# Fitting a minibinder to an IS200-like transposase domain

How can a small protein cover exposed aromatic rings while accommodating the charged and polar groups around them? That is the problem on this bacterial transposase IS200-like domain-containing protein, where a mostly helical site mixes phenylalanine, tyrosine and tryptophan with arginine, histidine and serine. All structures and binding effects here are computed, so however plausible, they remain unmeasured predictions.

Target: MPGPLHFSRRNLPHFRLDGASYFITWRLHPTQKELSETERDGVVAILRRFEGHRYRLHGYVVMNDHVHVMVEAVEPWRLHQILHSWKSFSAYTLQRRYGRLGSVWQDESFDRVIRDEAEYAEKRTYILNNPAKRWPNMAGYPWVWAVGE

Starting binder, 93 residues: NALKKELAEATDEVVEALGLLEAGPPTKEQVKKAVAIVKKALKNPKASKEIKKLLKKAIDIIYQLYEARDDETKREELADKLLKTRGKILEAA

Modelled complex:
Amino acid sequence: MPGPLHFSRRNLPHFRLDGASYFITWRLHPTQKELSETERDGVVAILRRFEGHRYRLHGYVVMNDHVHVMVEAVEPWRLHQILHSWKSFSAYTLQRRYGRLGSVWQDESFDRVIRDEAEYAEKRTYILNNPAKRWPNMAGYPWVWAVGE
Amino acid sequence: NALKKELAEATDEVVEALGLLEAGPPTKEQVKKAVAIVKKALKNPKASKEIKKLLKKAIDIIYQLYEARDDETKREELADKLLKTRGKILEAA
């Protein structure tokens, strides 16, 4: 049975043509109140800031206290640089426009390489379903998106 | 808190003067304007020694942004550091 270690780039040419795709999570610092709706707008704007130049977004969800993103870095940009920029500029936005103080995000972030089409589909579904899992009766959650949606 | 409000406004003016959100290389004129804003903030007698140290660090980062004008990834690292320094200034105020 093939696992991720046996996956070849040639078997997913469209999916991996330009580089590796990653699934990323980071969380609000525990001292911070949950993100308001207007603050979630600000975070989404920062995620989209350099789409098409530094990275290609495949999906995201901005929840009340954490963020998930599916992303493909565009050379010469590395994932670490993209993630640092997203966190620093979104923290600035939250501090400047909404009066937040101190560390906005936890220092840790979690990332993992998406290795094949099955993993990609799984993470895409996870992102799209995240709001309904948390708030089962909510319709039309604005701060979620994925390619093909 | 009057000091915190003043420092927030000054550091926002620095971000605007440098075009930090546009991520292009700053010009010499933009650097001079940003440094002048920080030097004005250094004159506030209510600023603690810690705040003055952070403001001086901000000046150093601003000059490094100009030195890195041909290196987009280095400029982004410095921009991140500048925004983090702003956060520390406001936390200390």

Every swap is in the binder. Each mutant is built on and compared with the current lead, initially the starting design.

## Helix 1, helix 4 and the loop

Binder Lys4, in helix 1, only grazes target Leu101. What does K4A do?

Prediction: It is expected to help, and is kept. Ala4 has no lasting target contact. Binder Asp80 gains packing on target His84 and a hydrogen bond to the Ser85 backbone, while binder Leu20 loses its backbone hydrogen bond to target Arg49. The benefit may be indirect.

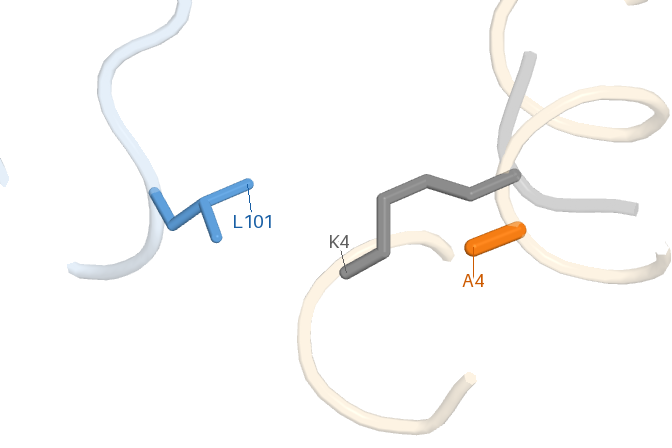
K4A near target Leu101, with the old side chain gray, the new one orange and target residues blue. Dashes in these pictures mark polar contacts in a single prediction; the text counts only contacts that most of the models share.

In helix 4, Glu72 hydrogen-bonds to target His53, forms a salt bridge with Arg54, and packs on His53 and Trp77. Binder Glu77 hydrogen-bonds to target Gln81. How does E72D/E77A fare?

Prediction: Predicted binding is far weaker, with no reliable placement on the target. Aspartate may be too short for Glu72's partners, but the two swaps cannot be separated here.

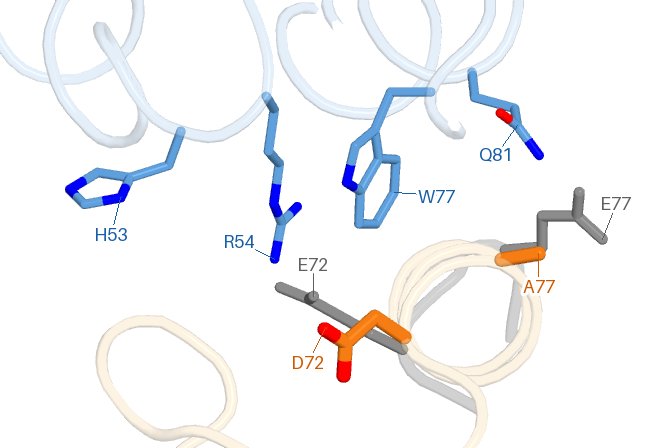
E72D/E77A with target His53, Arg54, Trp77 and Gln81.

Glu16, in helix 1, forms a salt bridge with target Arg96. What follows from shortening it with E16D?

Prediction: A large predicted gain, and the swap joins the current lead. Asp16 makes the same bridge, so the contacts do not explain the improvement. A shorter acid might sacrifice less freedom of movement on pairing.

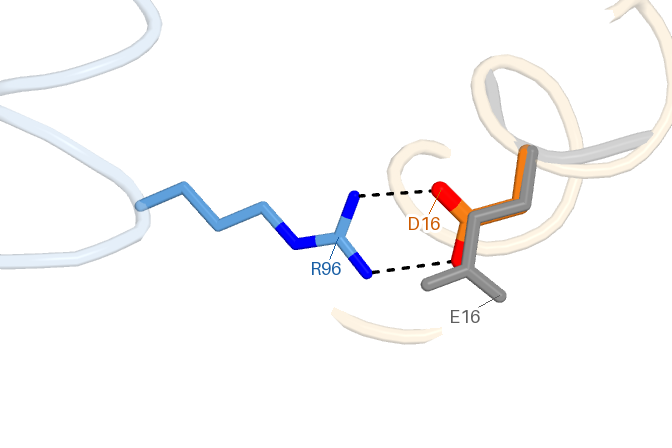
E16D with target Arg96.

Binder Val15 rests against target Tyr92. Loop residue Leu21 lies on target Phe89 and hydrogen-bonds through its backbone to Arg49. What about V15F/L21I?

Prediction: The pair is expected to hurt badly. Those contacts persist and Ile21 also reaches Tyr92, but binder Ala79 and Asp80 lose their packing on target Phe89 and Ser88, respectively. The altered shapes may displace helix 4.

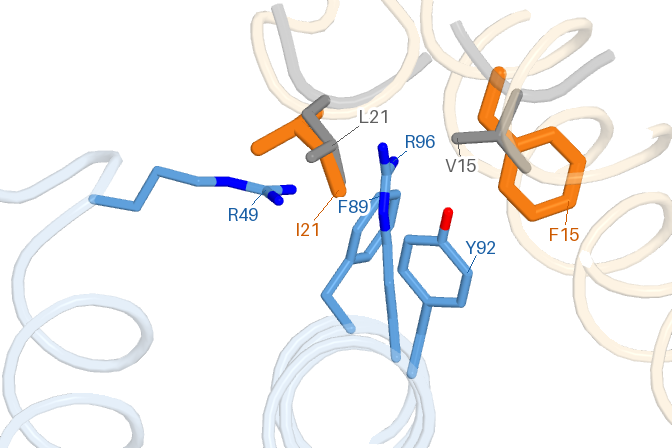
V15F/L21I with target Arg49, Phe89, Tyr92 and Arg96.

In helix 4, Glu76 packs on target Arg54, Trp77 and Ser85, with a salt bridge to the arginine and a hydrogen bond to the serine. Binder Leu83 covers target Ser88, Phe89 and Tyr92. What is the effect of E76Q/L83E?

Prediction: A large predicted loss, leaving the binding mode uncertain. One swap neutralizes a paired acid and the other puts charge against aromatic rings; either could be responsible.

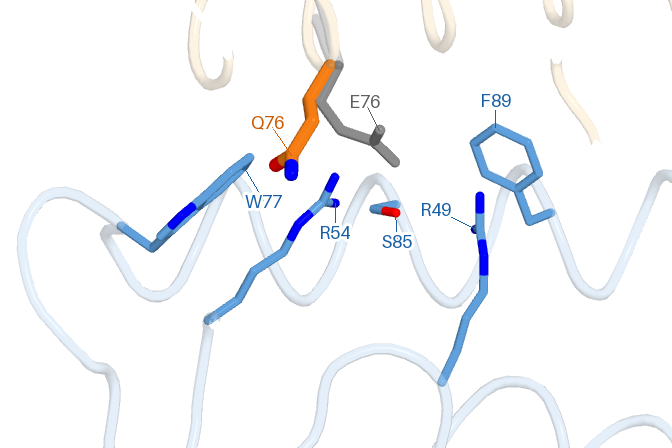
E76Q, overlaid on the earlier design's pose, with target Arg49, Arg54, Trp77, Ser85 and Phe89.

What happens when E72I alone replaces the acid that touches target His53, Arg54 and Trp77?

Prediction: It is predicted to diminish binding sharply, and no dependable complex emerges. Isoleucine can form neither the hydrogen bond nor the salt bridge, suggesting that nonpolar packing is insufficient here.

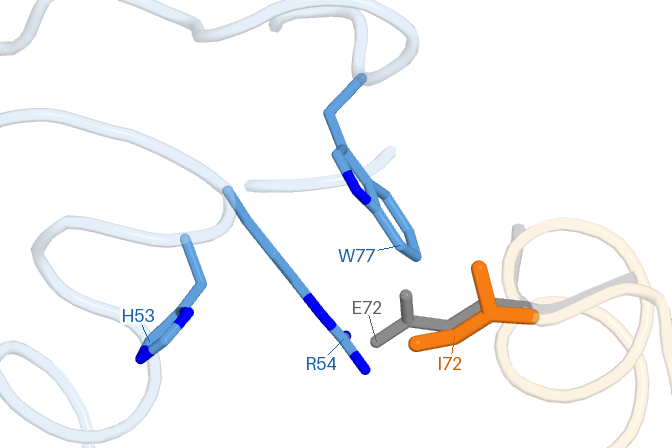
E72I with target His53, Arg54 and Trp77.

## Around the target's Phe89 and Tyr92

Binder Asp12 hydrogen-bonds to target Tyr92, and both packs and pairs charges with Arg96. Binder Ala79 sits against target Phe89. How does D12Y/A79F compare?

Prediction: Predicted binding is much weaker, with no trustworthy docking. Losing the acid or crowding Phe89 could each account for this.

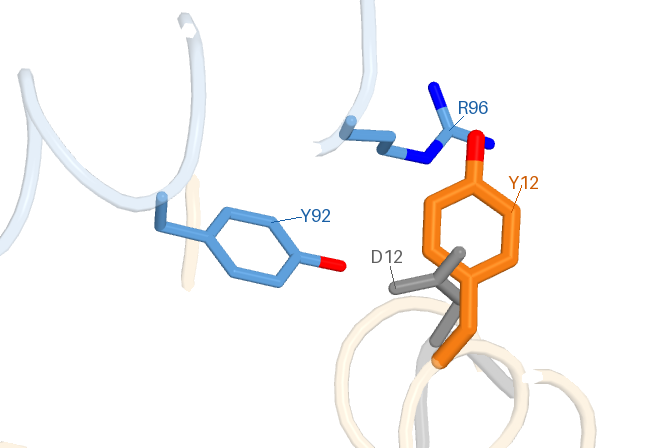
D12Y with target Tyr92 and Arg96.

Arg86, in helix 4, lies against target Tyr92. What does R86L do?

Prediction: It is expected to hurt greatly. Leu86 makes no sustained target contact. Binder Glu91 picks up target Gly102, but binder Asp16 loses its bridge to target Arg96, Asp12 its packing there, and Ala79 its contact with target Phe89. Arginine's long, cationic side chain may suit the tyrosine ring and steady the neighboring contacts.

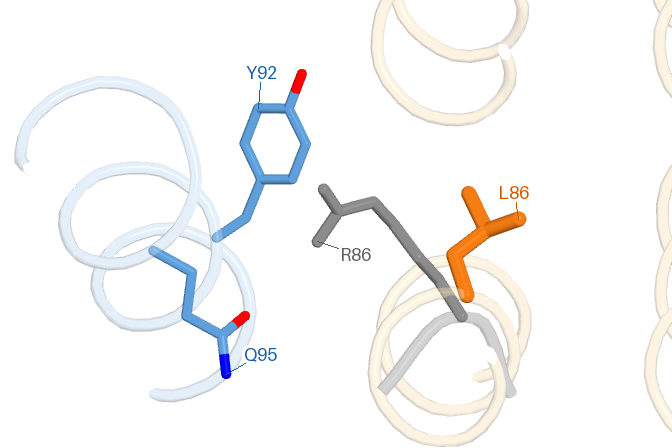
R86L with target Tyr92 and Gln95.

Binder Leu83 spans target Ser88, Phe89 and Tyr92. How does the uncharged L83Q fare?

Prediction: The predicted loss is large, and the binder's position becomes uncertain. Even a neutral amide seems a poor substitute for leucine against these rings.

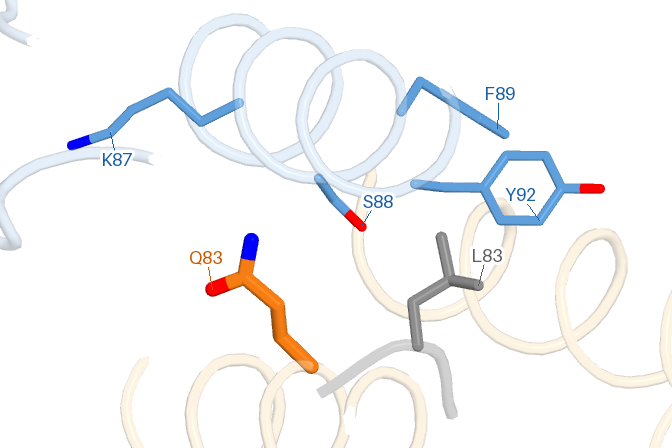
L83Q with target Lys87, Ser88, Phe89 and Tyr92.

Leu20, in the binder's loop, just brushes target Arg49 and Phe89. What comes of L20E?

Prediction: The swap is predicted to diminish binding severely, with no convincing bound arrangement. Such faint contacts hardly explain this; charge may be unwelcome near Phe89, or leucine may support the binder's own fold.

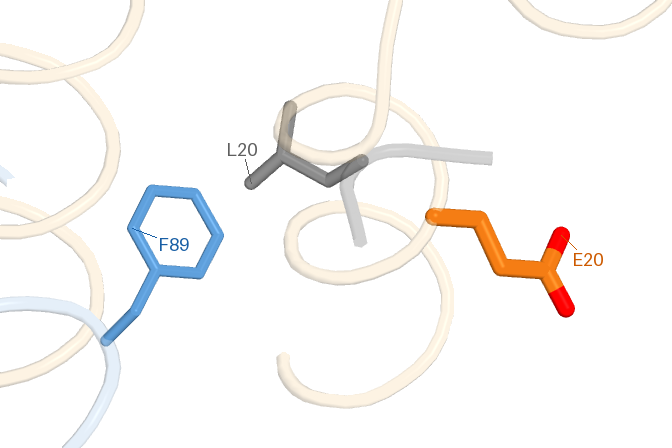
L20E, overlaid on the earlier design's pose, with target Phe89.

Binder Val15 leans on target Tyr92, near Arg96. What is the result of V15E?

Prediction: Predicted binding is far weaker, and no reliable complex forms in the model. Despite the nearby arginine, this spot appears to prefer a compact nonpolar group.

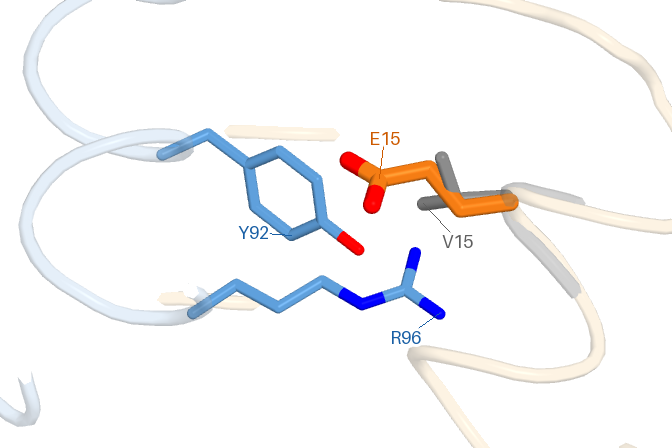
V15E, overlaid on the earlier design's pose, with target Tyr92 and Arg96.

What if R86D reverses the charge of the binder arginine lying on target Tyr92?

Prediction: A large predicted loss. Asp86 merely skims target Arg96. Binder Thr11 gains a hydrogen bond and Leu90 gains packing with that arginine, but binder Asp16 loses its salt bridge. Both Arg86 replacements forfeit this bridge and the tyrosine contact, suggesting the two are linked.

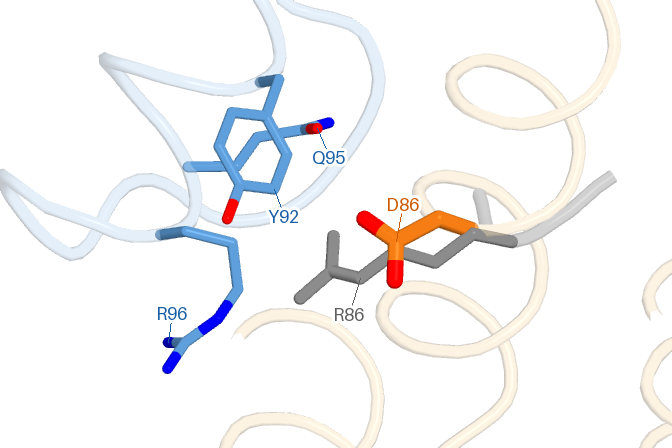
R86D with target Tyr92, Gln95 and Arg96.

## The polar contacts and their neighbors

Binder Asp12 engages target Tyr92 and Arg96, while binder Glu76 engages target Arg54, Trp77 and Ser85. What does D12E/E76Y do?

Prediction: It is expected to hurt badly, leaving no credible placement. Position 12 stays acidic while position 76 trades charge for bulk, making E76Y the likelier cause, though this mutant cannot settle it.

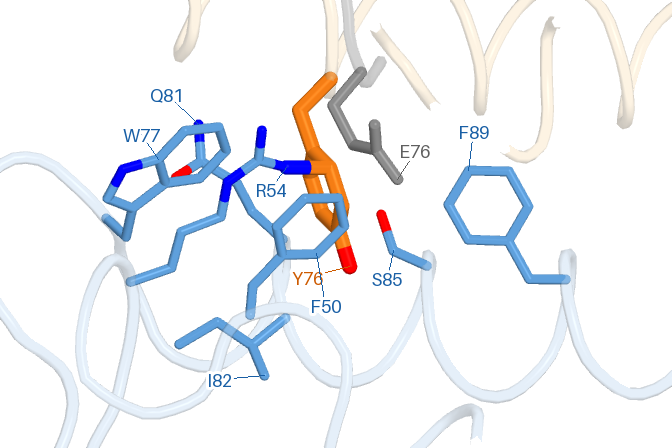
E76Y with target Phe50, Arg54, Trp77, Gln81, Ile82, Ser85 and Phe89.

In helix 4, Thr73 touches target Trp77, and Asp80 packs on and hydrogen-bonds to target Ser88. How does T73I/D80I fare?

Prediction: The pair is predicted to boost binding, and both swaps enter the current lead. Ile73 covers target Pro76 and Trp77, Ile80 covers His84, Ser85 and Ser88, and binder Leu20 settles onto target Phe89. Broader packing plausibly outweighs the lost hydrogen bond, though neither swap can be credited alone.

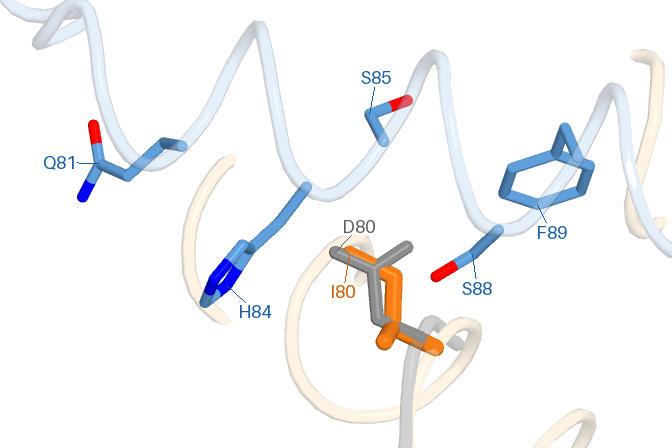
D80I with target Gln81, His84, Ser85, Ser88 and Phe89.

Binder Glu77 now only grazes target Gln81. What follows from E77R?

Prediction: Predicted binding is about unchanged, and the swap is not kept. Arg77 finds no steady partner. Binder Leu21 gains target Tyr92, while binder Leu83 loses target Ser88. Charge seems unimportant at this marginal position.

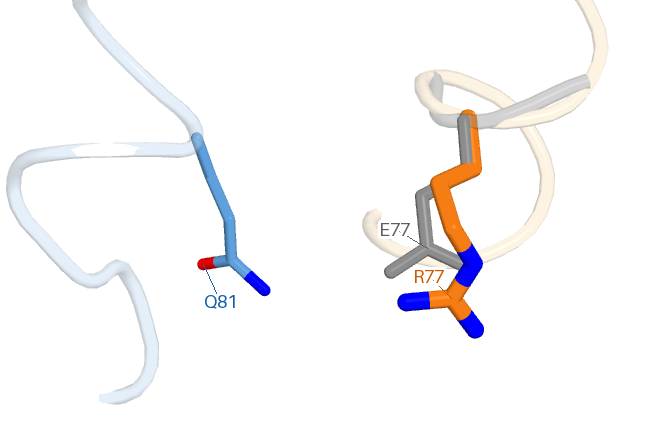
E77R with target Gln81.

Binder Asp12 hydrogen-bonds to target Tyr92 and bridges to Arg96. What does D12E do by itself?

Prediction: Little change is expected, so Asp12 stays. Glu12 retains the bridge and packing on Arg96 and trades the Tyr92 hydrogen bond for packing; binder Leu21 also reaches that ring. Either acid seems adequate, which points further toward E76Y in the earlier pair.

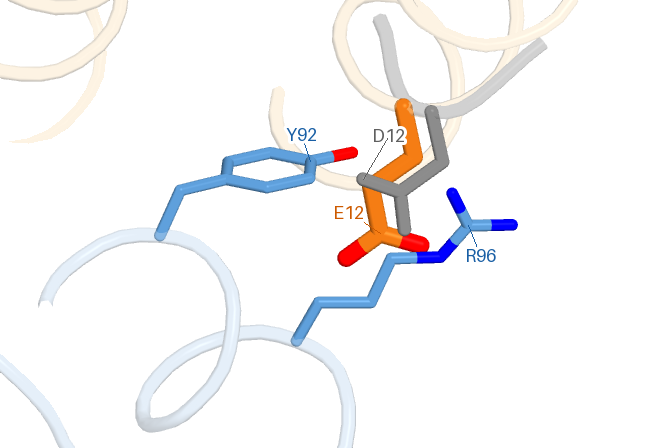
D12E with target Tyr92 and Arg96.

Leu83 meets target Ser88, Phe89 and Tyr92 from within helix 4. How does L83P compare?

Prediction: It is expected to hurt. Pro83 still touches both rings but misses Ser88, and binder Leu20 and Ala79 lose target Phe89. Proline's nonpolar character may explain why it costs less than glutamine did, though it is smaller than leucine and can distort a helix.

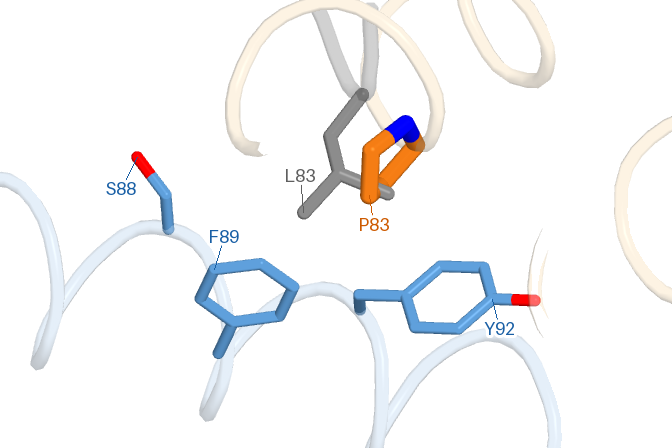
L83P with target Ser88, Phe89 and Tyr92.

What about E77P, in the same helix, where glutamate just skims target Gln81?

Prediction: Predicted binding is much the same, and Glu77 stays. Pro77 has no lasting target contact. Binder Leu21 gains target Tyr92, while binder Glu76, Ala79 and Leu83 lose packing on target Arg54, Phe89 and Ser88, respectively. The contacts do not explain this tolerance, but it casts suspicion on E72D in the earlier pair.

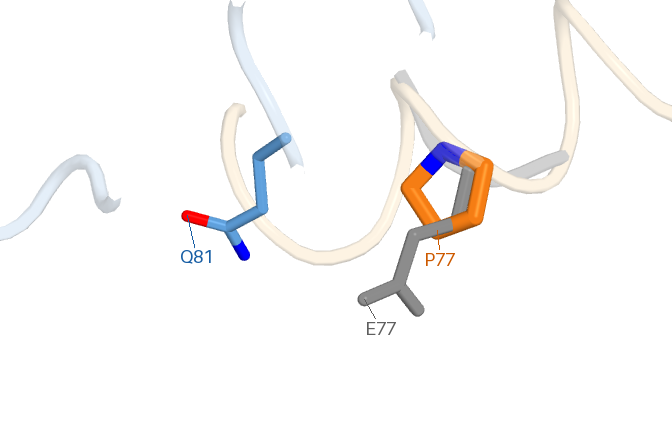
E77P with target Gln81.

## The whole interface

The best design carries K4A/E16D/T73I/D80I. Its predicted binding is far stronger than the starting design's, with a confidently modelled interface.

Its sequence: NALAKELAEATDEVVDALGLLEAGPPTKEQVKKAVAIVKKALKNPKASKEIKKLLKKAIDIIYQLYEARDDEIKREELAIKLLKTRGKILEAA

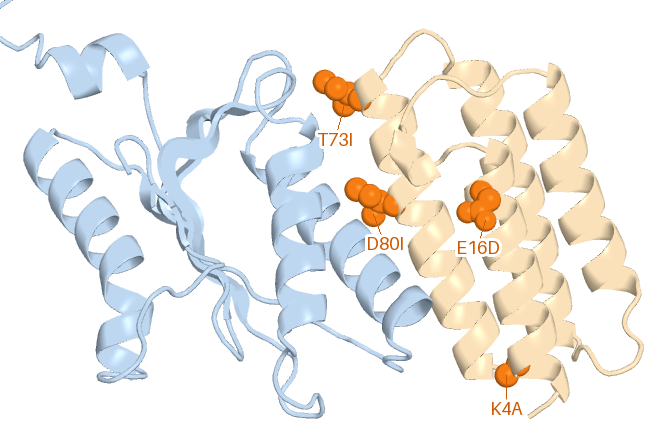
The final complex, with the target pale blue, the binder pale orange and side chains that differ from the start as orange spheres.

The predictions favor a nonpolar center flanked by acids. Binder Val15, Leu20, Leu21, Ala79 and Leu83 cover target Phe89 and Tyr92, with Arg86 also against the tyrosine. Isoleucines at binder positions 73 and 80, tested only together, extend the packing to target Pro76, Trp77 and the His84–Ser88 stretch.

On one flank, target Arg96 is best served by aspartate at binder position 16 and either acid at 12. On the other, the models favor glutamates at binder positions 72 and 76 facing target Arg54, although 76 changes only in paired swaps. Binder position 77 is permissive, and alanine is preferred to lysine at 4.

The predictions argue against acids at binder positions 15 and 20, polar residues or proline at 83, and replacing Glu72 or Arg86. Aromatic swaps at 12, 15, 76 and 79 also warrant caution, though each appears only alongside another change.